The site on this bacterial lactoylglutathione lyase-like lyase poses a mixed chemical problem: nonpolar helical side chains lie among charged residues and exposed backbone, and a binder has to cover the former without stranding the polar groups. The binder is a nanobody, and numbering runs sequentially along each chain, not by an antibody scheme. Nothing here has been tested at the bench; all structures and effects on binding are computed.

Target: MENPSTLLVVHNLIVSRYFYVDILGLNIVEEHEDSLKLKSGSHNVFMFQGTMEATNYEHGYNSNSSLVLTVSNLDEKINELKSKGVVFVHKSPNENRWGRYAAFKDPSGIVNELMEFSPNK

Starting nanobody: QVQLQESGGGLVQAGGSLRLSCTYSGQTSGIFQMGWFRQAPGKERETVATIYLEGDITQYADAVKGRFTISRDNAKDTVYLEMNSLKPEDTAVYYCASFGRDSRGRYESNWGQGTQVTVSS

A model of the two together, with the target as the first chain:
């Protein structure tokens, strides 16, 4: 088992393309009528359009996985994304043993995170 | 360039309702998303609600979810914010904004001048 990828089932592929490519800055690797392959650095993100029922995400109620996007300056990136209409889950960043992070919603309601990792040591 | 004009602000009693309107004009073909934002005195501007024009996909801040509704009338090039069950905490200047790409493909945001909403107790 090597090099895991992320797969997202989204409500609307056109809107998710705008969000992940134009807002978040991910790169398009492949674009198809019903699917999209993006990358963030060396990490692949696959997207498929789902039905309304398959894309009814409710963070905090069900088990889920989140895409964690590494940033060099968390506060600066939060302000940038807020100015682009991105909805954040909490009023301020949280912290864990690996660093500072902020959760945000994509257009399908999927909750992902920006993370500024703590320096080693 | 996109021009935005807000209207519908005013004074209303707590528990009351108000509808804000934002008419957009100019070079509007590049708009992907619109939103309502608010700023109270001494506070940072915050997201209230957004709408992605493709599919009319809406998102709301937790503080207004269930009370406010963002919607769009394509025929009138207008985005609305229906505000119900208003609270004194909703007192702020409300701004309309549009997000998308200009004719050269560059990311562009445009902001209205704002409309005052005052909720009395």
């Amino acid at each position: 088992m090597e090099n895991p990828s992320t797969l997202l089932v989204v409500h609307n592929l056109i809107v998710s393309r705008y969000f992940y490519v134009d807002i978040l800055g991910l790169n398009i690797v492949e674009e198809h009528e019903d699917s999209l392959k993006l990358k963030s650095g060396s990490h692949n993100v696959f997207m498929f359009q789902g039905t309304m029922e398959a894309t009814n995400y409710e963070h905090g109620y069900n088990s889920n996985s989140s895409l964690v996007l590494t940033v060099s300056n968390l506060d600066e990136k939060i302000n940038e994304l807020k100015s682009k209409g991105v909805v954040f889950v909490h009023k301020s960043p949280n912290e864990n043993r690996w660093g500072r992070y902020a959760a945000f919603k994509d257009p399908s309601g999927i909750v992902n995170e920006l993370m500024e990792f703590s320096p080693n040591k | 360039q996109v021009q935005l004009q807000e209207s519908g602000g005013g004074l209303v009693q707590a528990g009351g309702s108000l509808r804000l309107s934002c008419t957009y004009s100019g070079q509007t073909s590049g708009i992907f998303q619109m939103g309502w934002f608010r700023q109270a005195p001494g506070k940072e501007r915050e997201t209230v609600a957004t709408i992605y024009l493709e599919g009319d996909i809406t998102q709301y801040a937790d503080a207004v979810k269930g009370r406010f509704t963002i919607s769009r009338d394509n025929a009138k090039d207008t985005v609305y914010l229906e505000m119900n069950s208003l609270k004194p905490e909703d007192t702020a200047v409300y701004y309309c904004a549009s997000f998308g790409r200009d004719s050269r493909g560059r990311y562009e945001s445009n902001w209205g001048q704002g409309t005052q909403v005052t909720v009395s107790s």

At the start, binder F32, Y52, E54 and I57 cover the target helix bearing I14, V15 and Y18, while binder R101 forms a salt bridge with target D22. Binder Q33, F37, T50, F99 and Y107 gather around the target's S83 to G85 stretch, and binder Q59 hydrogen-bonds to the backbone of target D106.

The first mutant, Q to K at position 33 with I to V at position 57, comes out ahead in the prediction. In CDR1, residue 33 moves its hydrogen bond from the backbone of target G85 to that of K84, at a helix end where a positive charge may be welcome. In CDR2, the smaller valine keeps target V15 but releases H11 and N12. Binder F32 also gains target D22 and I23. Neither mutation can be credited alone, and both enter the running best.

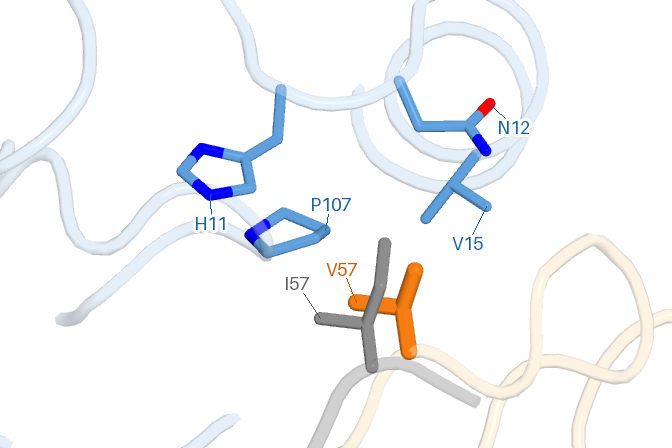
I to V at position 57, with the old side chain gray, the new one orange and target H11, N12, V15 and P107 blue. Here and below, any dashes link polar atoms that lie close in one sampled model; the text follows the consensus of the predictions, so the two can differ.

F to R at position 32 with Q to P at position 59 is strongly disfavored by the calculation. Binder F32 lies against target Y18, D22 and I23, and binder Q59 bonds to the backbone of target K105 and D106. The mutant cannot be placed reliably, so its contacts are unknown, but arginine lacks the ring and proline cannot make those bonds.

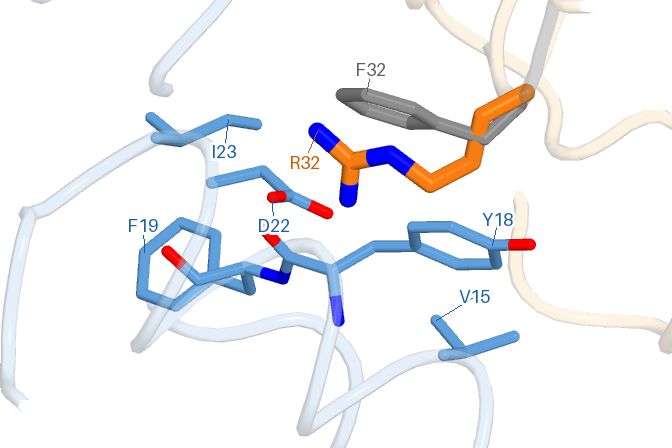
F to R at position 32, laid onto the earlier pose beside target Y18, D22 and I23.

With Y to R at position 52, predicted binding is greatly reduced. This CDR2 tyrosine rests on target V15, Y18 and P107, and without it no dependable complex emerges. A flexible, charged side chain probably suits that largely nonpolar patch less well than a broad ring.

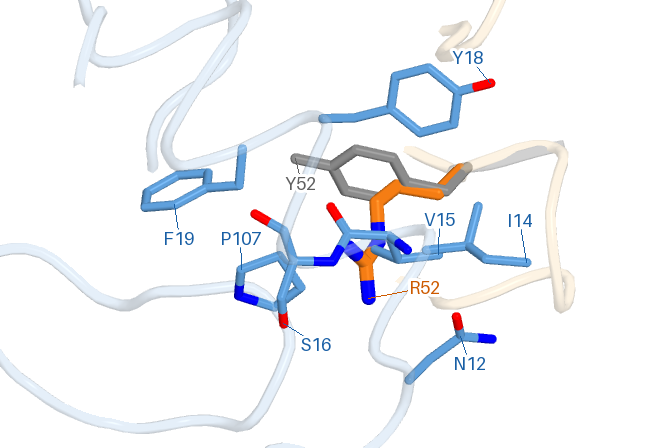
Y to R at position 52, overlaid on the earlier pose near target V15, Y18 and P107.

Combining F to Q at position 32 with F to Y at position 99 leaves the mutant far behind in the prediction. Its placement is uncertain. Glutamine removes the ring that meets target Y18 and I23, while tyrosine adds a hydroxyl where CDR3 meets target S83 and K84; either could be costly.

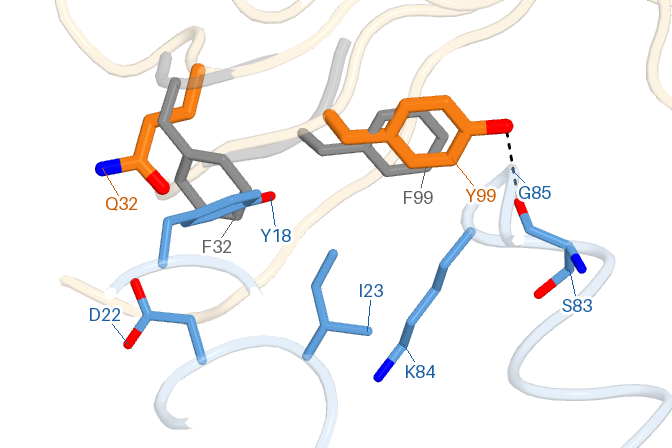
F to Q at position 32 and F to Y at position 99, with target Y18, I23, S83 and K84.

The modelled interface deteriorates sharply with Y to A at position 107. The CDR3 tyrosine leans on target K84, whereas alanine holds no lasting contact. Binder F32 also shifts from target D22 and I23 toward I14 and V15, and binder V57 loses target V15, suggesting that the large side chain helps seat the whole nanobody.

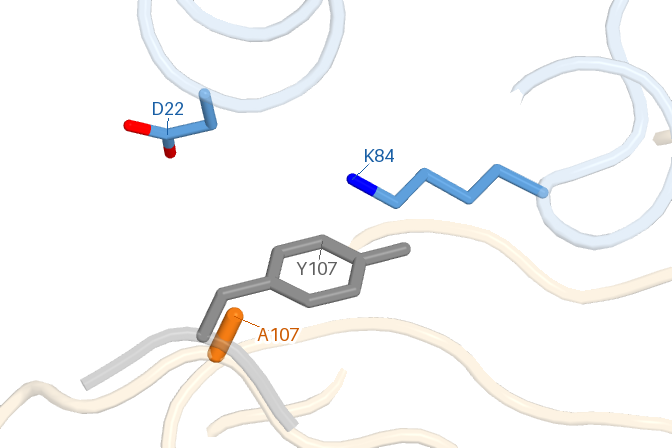
Y to A at position 107, with target D22 and K84.

Y to I at position 52 with E to I at position 54 greatly reduces predicted binding. The original pair covers target I14, V15, Y18 and P107, but the isoleucines yield no trustworthy arrangement. Nonpolar character alone seems insufficient for this patch.

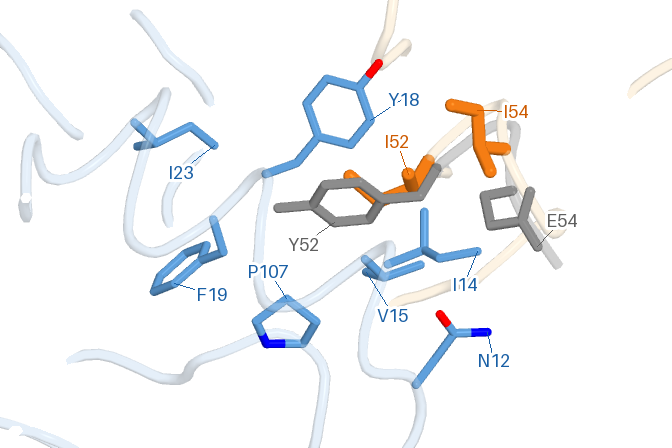
Y to I at position 52 and E to I at position 54, with target I14, V15, Y18 and P107.

The mutant carrying K to I at position 33 and R to Y at position 101 comes out far behind in the prediction. It gives up the side chains that bond to the backbone of target K84 and pair with target D22, and its position is unresolved. The cost cannot be divided between these two polar losses.

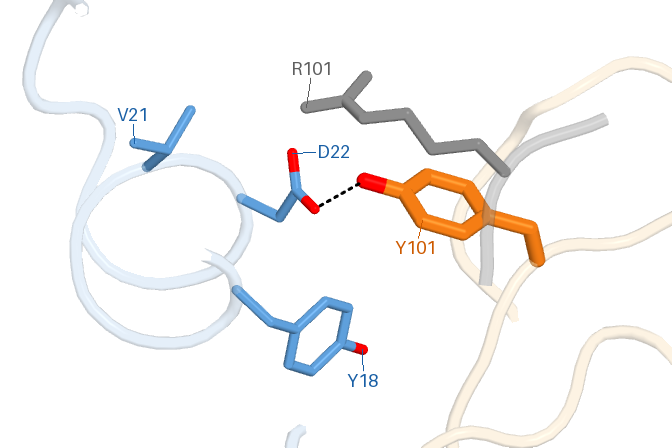
R to Y at position 101, with target Y18, V21 and D22.

For G to K at position 55 with F to I at position 99, predicted binding falls steeply. Binder G55 only grazes target N12, while binder F99 lies on target S83 and K84. With no reliable model of the mutant, strain in CDR2 from replacing glycine and a poorer fit of the branched isoleucine remain conjectures.

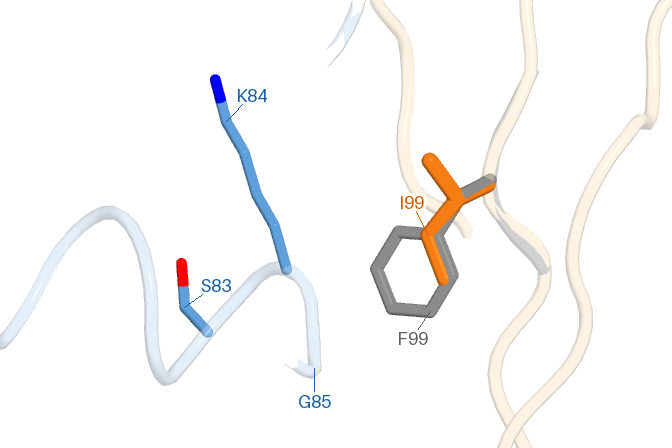
F to I at position 99, set onto the earlier pose by target S83, K84 and G85.

Y to L at position 52 is heavily disfavored by the calculation. No credible docking replaces the tyrosine's contacts with target V15, Y18 and P107. Since nonpolar leucine fares poorly just as arginine does, the likely need is for tyrosine's flat shape, its reach or its hydroxyl.

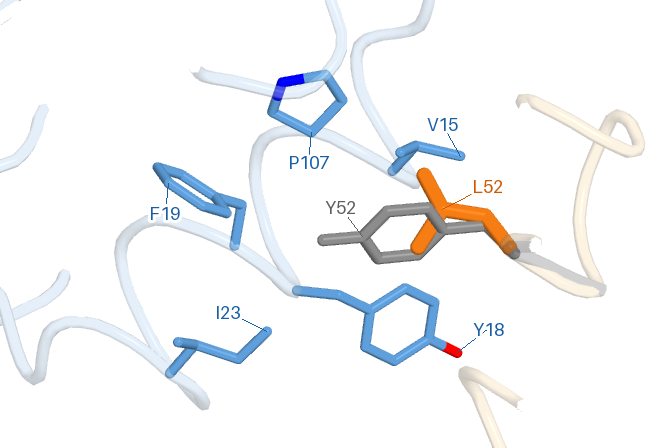
Y to L at position 52, laid onto the earlier pose near target V15, Y18 and P107.

With Y to F at position 107, the modelled interface improves. The ring keeps target K84 and adds D22, and binder R101 now also lies against target Y18. Dropping the hydroxyl may let the ring settle closer while keeping the bulk that alanine lacks. F107 joins the running best.

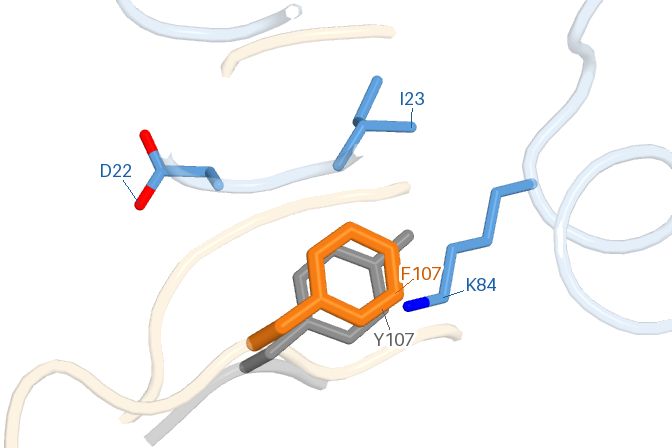
Y to F at position 107, with target D22, I23 and K84.

F to Y at position 99 with R to E at position 101 reduces predicted binding. Binder Y99 keeps target S83 and K84 and adds a hydrogen bond to the S83 backbone. Binder E101 relieves arginine's like-charge approach to target R17, but loses target Y18 and sets a negative charge beside target D22 in place of the salt bridge. That repulsion is a plausible cause, though it is not isolated.

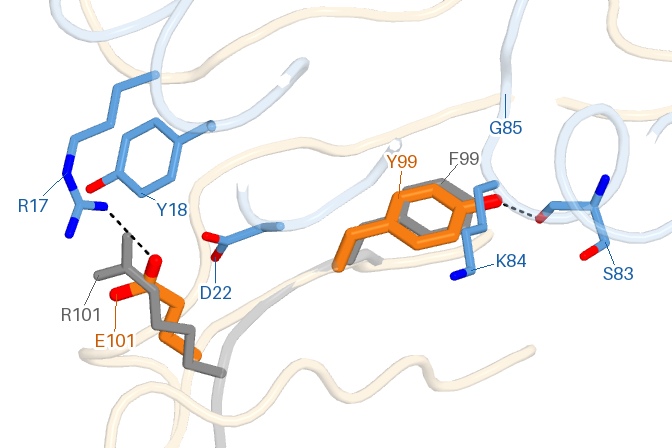
F to Y at position 99 and R to E at position 101, with target R17, D22, S83 and K84.

Pairing Y to H at position 52 with R to A at position 101 puts the mutant far behind in the prediction. Histidine offers a smaller, more polar ring where tyrosine meets target V15 and P107, and alanine cannot pair with target D22. Both may matter, but the complex is too uncertain to show new contacts.

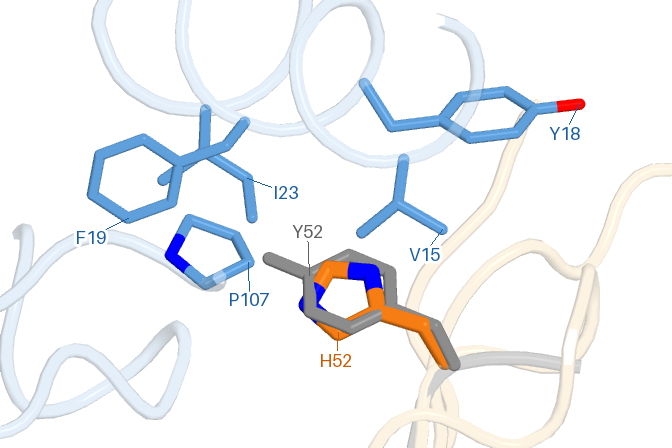
Y to H at position 52, overlaid on the earlier pose with target V15, Y18 and P107.

Predicted binding is sharply reduced by F to L at position 32. Phenylalanine spans target Y18, D22 and I23, and the leucine mutant finds no convincing placement. As this lone mutation stays nonpolar, the ring's size or flatness appears to be what counts.

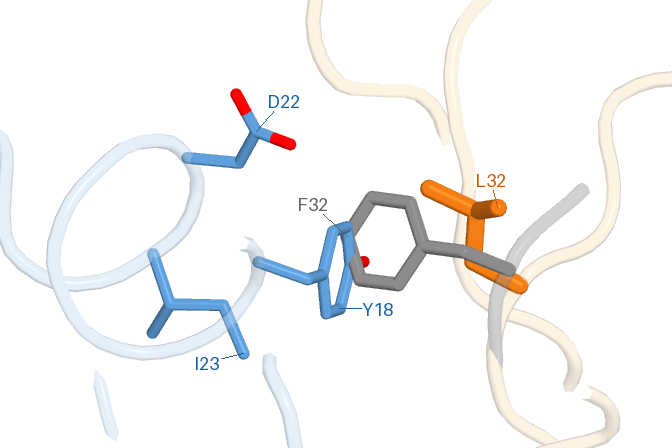
F to L at position 32, with target Y18, D22 and I23.

T to N at position 50 with E to P at position 54 is favored by the calculation. Where threonine simply touches target G85, asparagine hydrogen-bonds to its backbone. Proline keeps target I14 and trades V15 for Y18, removing a charge from a nonpolar surface and perhaps stiffening CDR2. Binder K33 loses a contact with target I23. Both mutations pass into the running best, their separate shares unknown.

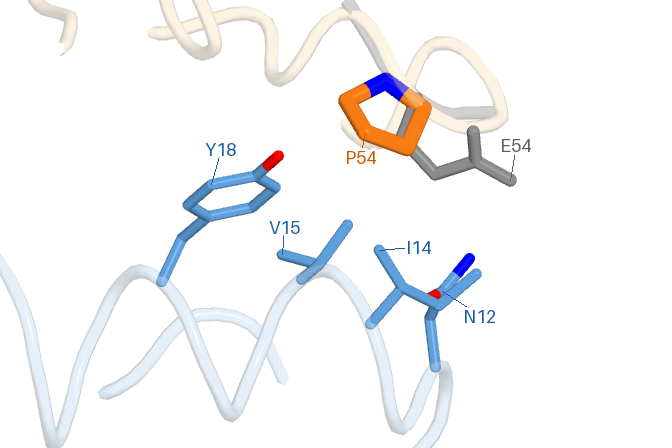
E to P at position 54, with target N12, I14, V15 and Y18.

With N to E at position 50 and F to Y at position 99, the modelled interface deteriorates badly. Binder E50 loses the backbone bond and only brushes target G85 and V87; a carboxylate has no hydrogen to donate, which may be why. Binder Y99 keeps target K84 and adds G85, while binder R101 loses its proximity to target R17 and Y18. Either mutation may contribute.

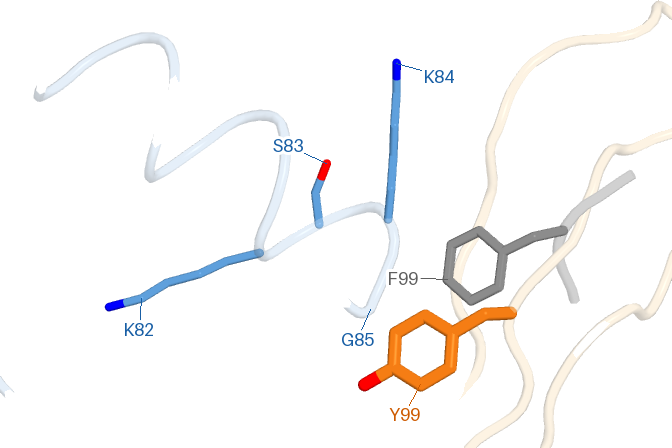
F to Y at position 99, with target K82, S83, K84 and G85.

The calculation strongly disfavors F to G at position 32 with Y to L at position 52. This removes one ring from target Y18, D22 and I23 and another from target V15 and P107. No reliable complex results, in keeping with the single mutations at both positions.

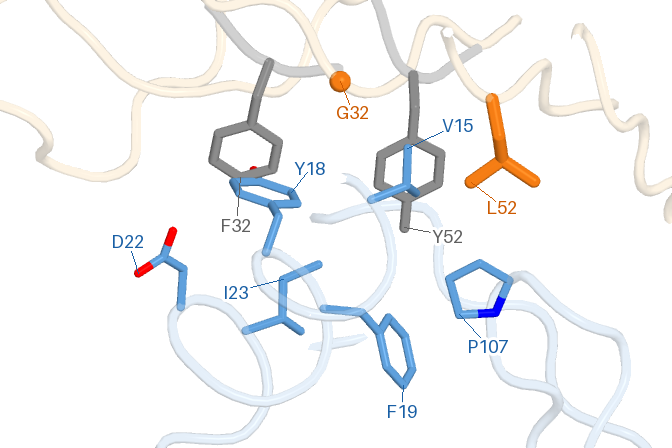
F to G at position 32 and Y to L at position 52, with target V15, Y18, I23 and P107.

F to L at position 99 comes out behind in the prediction. Leucine keeps target K84 and adds I23, while binder R101 no longer approaches target R17 or Y18. The local contacts do not explain the decline, which is milder than for the same swap at position 32.

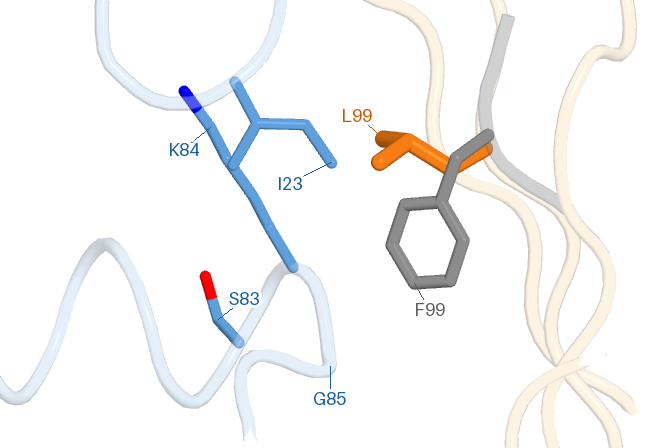
F to L at position 99, with target I23, S83, K84 and G85.

The best design overall carries K33, N50, P54, V57 and F107. It comes out far ahead of the start in the prediction, with a confidently modelled interface.

Final nanobody: QVQLQESGGGLVQAGGSLRLSCTYSGQTSGIFKMGWFRQAPGKERETVANIYLPGDVTQYADAVKGRFTISRDNAKDTVYLEMNSLKPEDTAVYYCASFGRDSRGRFESNWGQGTQVTVSS

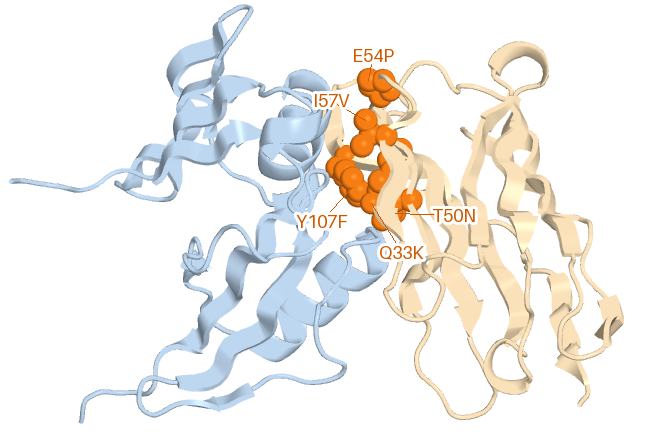
The final complex, with the target pale blue, the binder pale orange and side chains that differ from the start as orange spheres.

The predictions favor a binder built around aromatic rings: F32 on target Y18, D22 and I23, Y52 on target V15 and P107, and F99 and F107 at target K84. Single mutations support each, and at binder position 107 phenylalanine is preferred to tyrosine. Around the rings, the favored design has hydrogen-bonding side chains at positions 33, 50 and 59 for the backbone of target K84, G85 and D106, and pairs binder R101 and D62 with target D22 and K105, respectively. Compact, nonpolar P54 and V57 sit by target I14 and V15. These surrounding choices are less certain, since they rest on paired mutations or, for D62, on the structure alone. The predictions argue against replacing the rings, even with leucine, and more tentatively against acids at binder positions 50 and 101.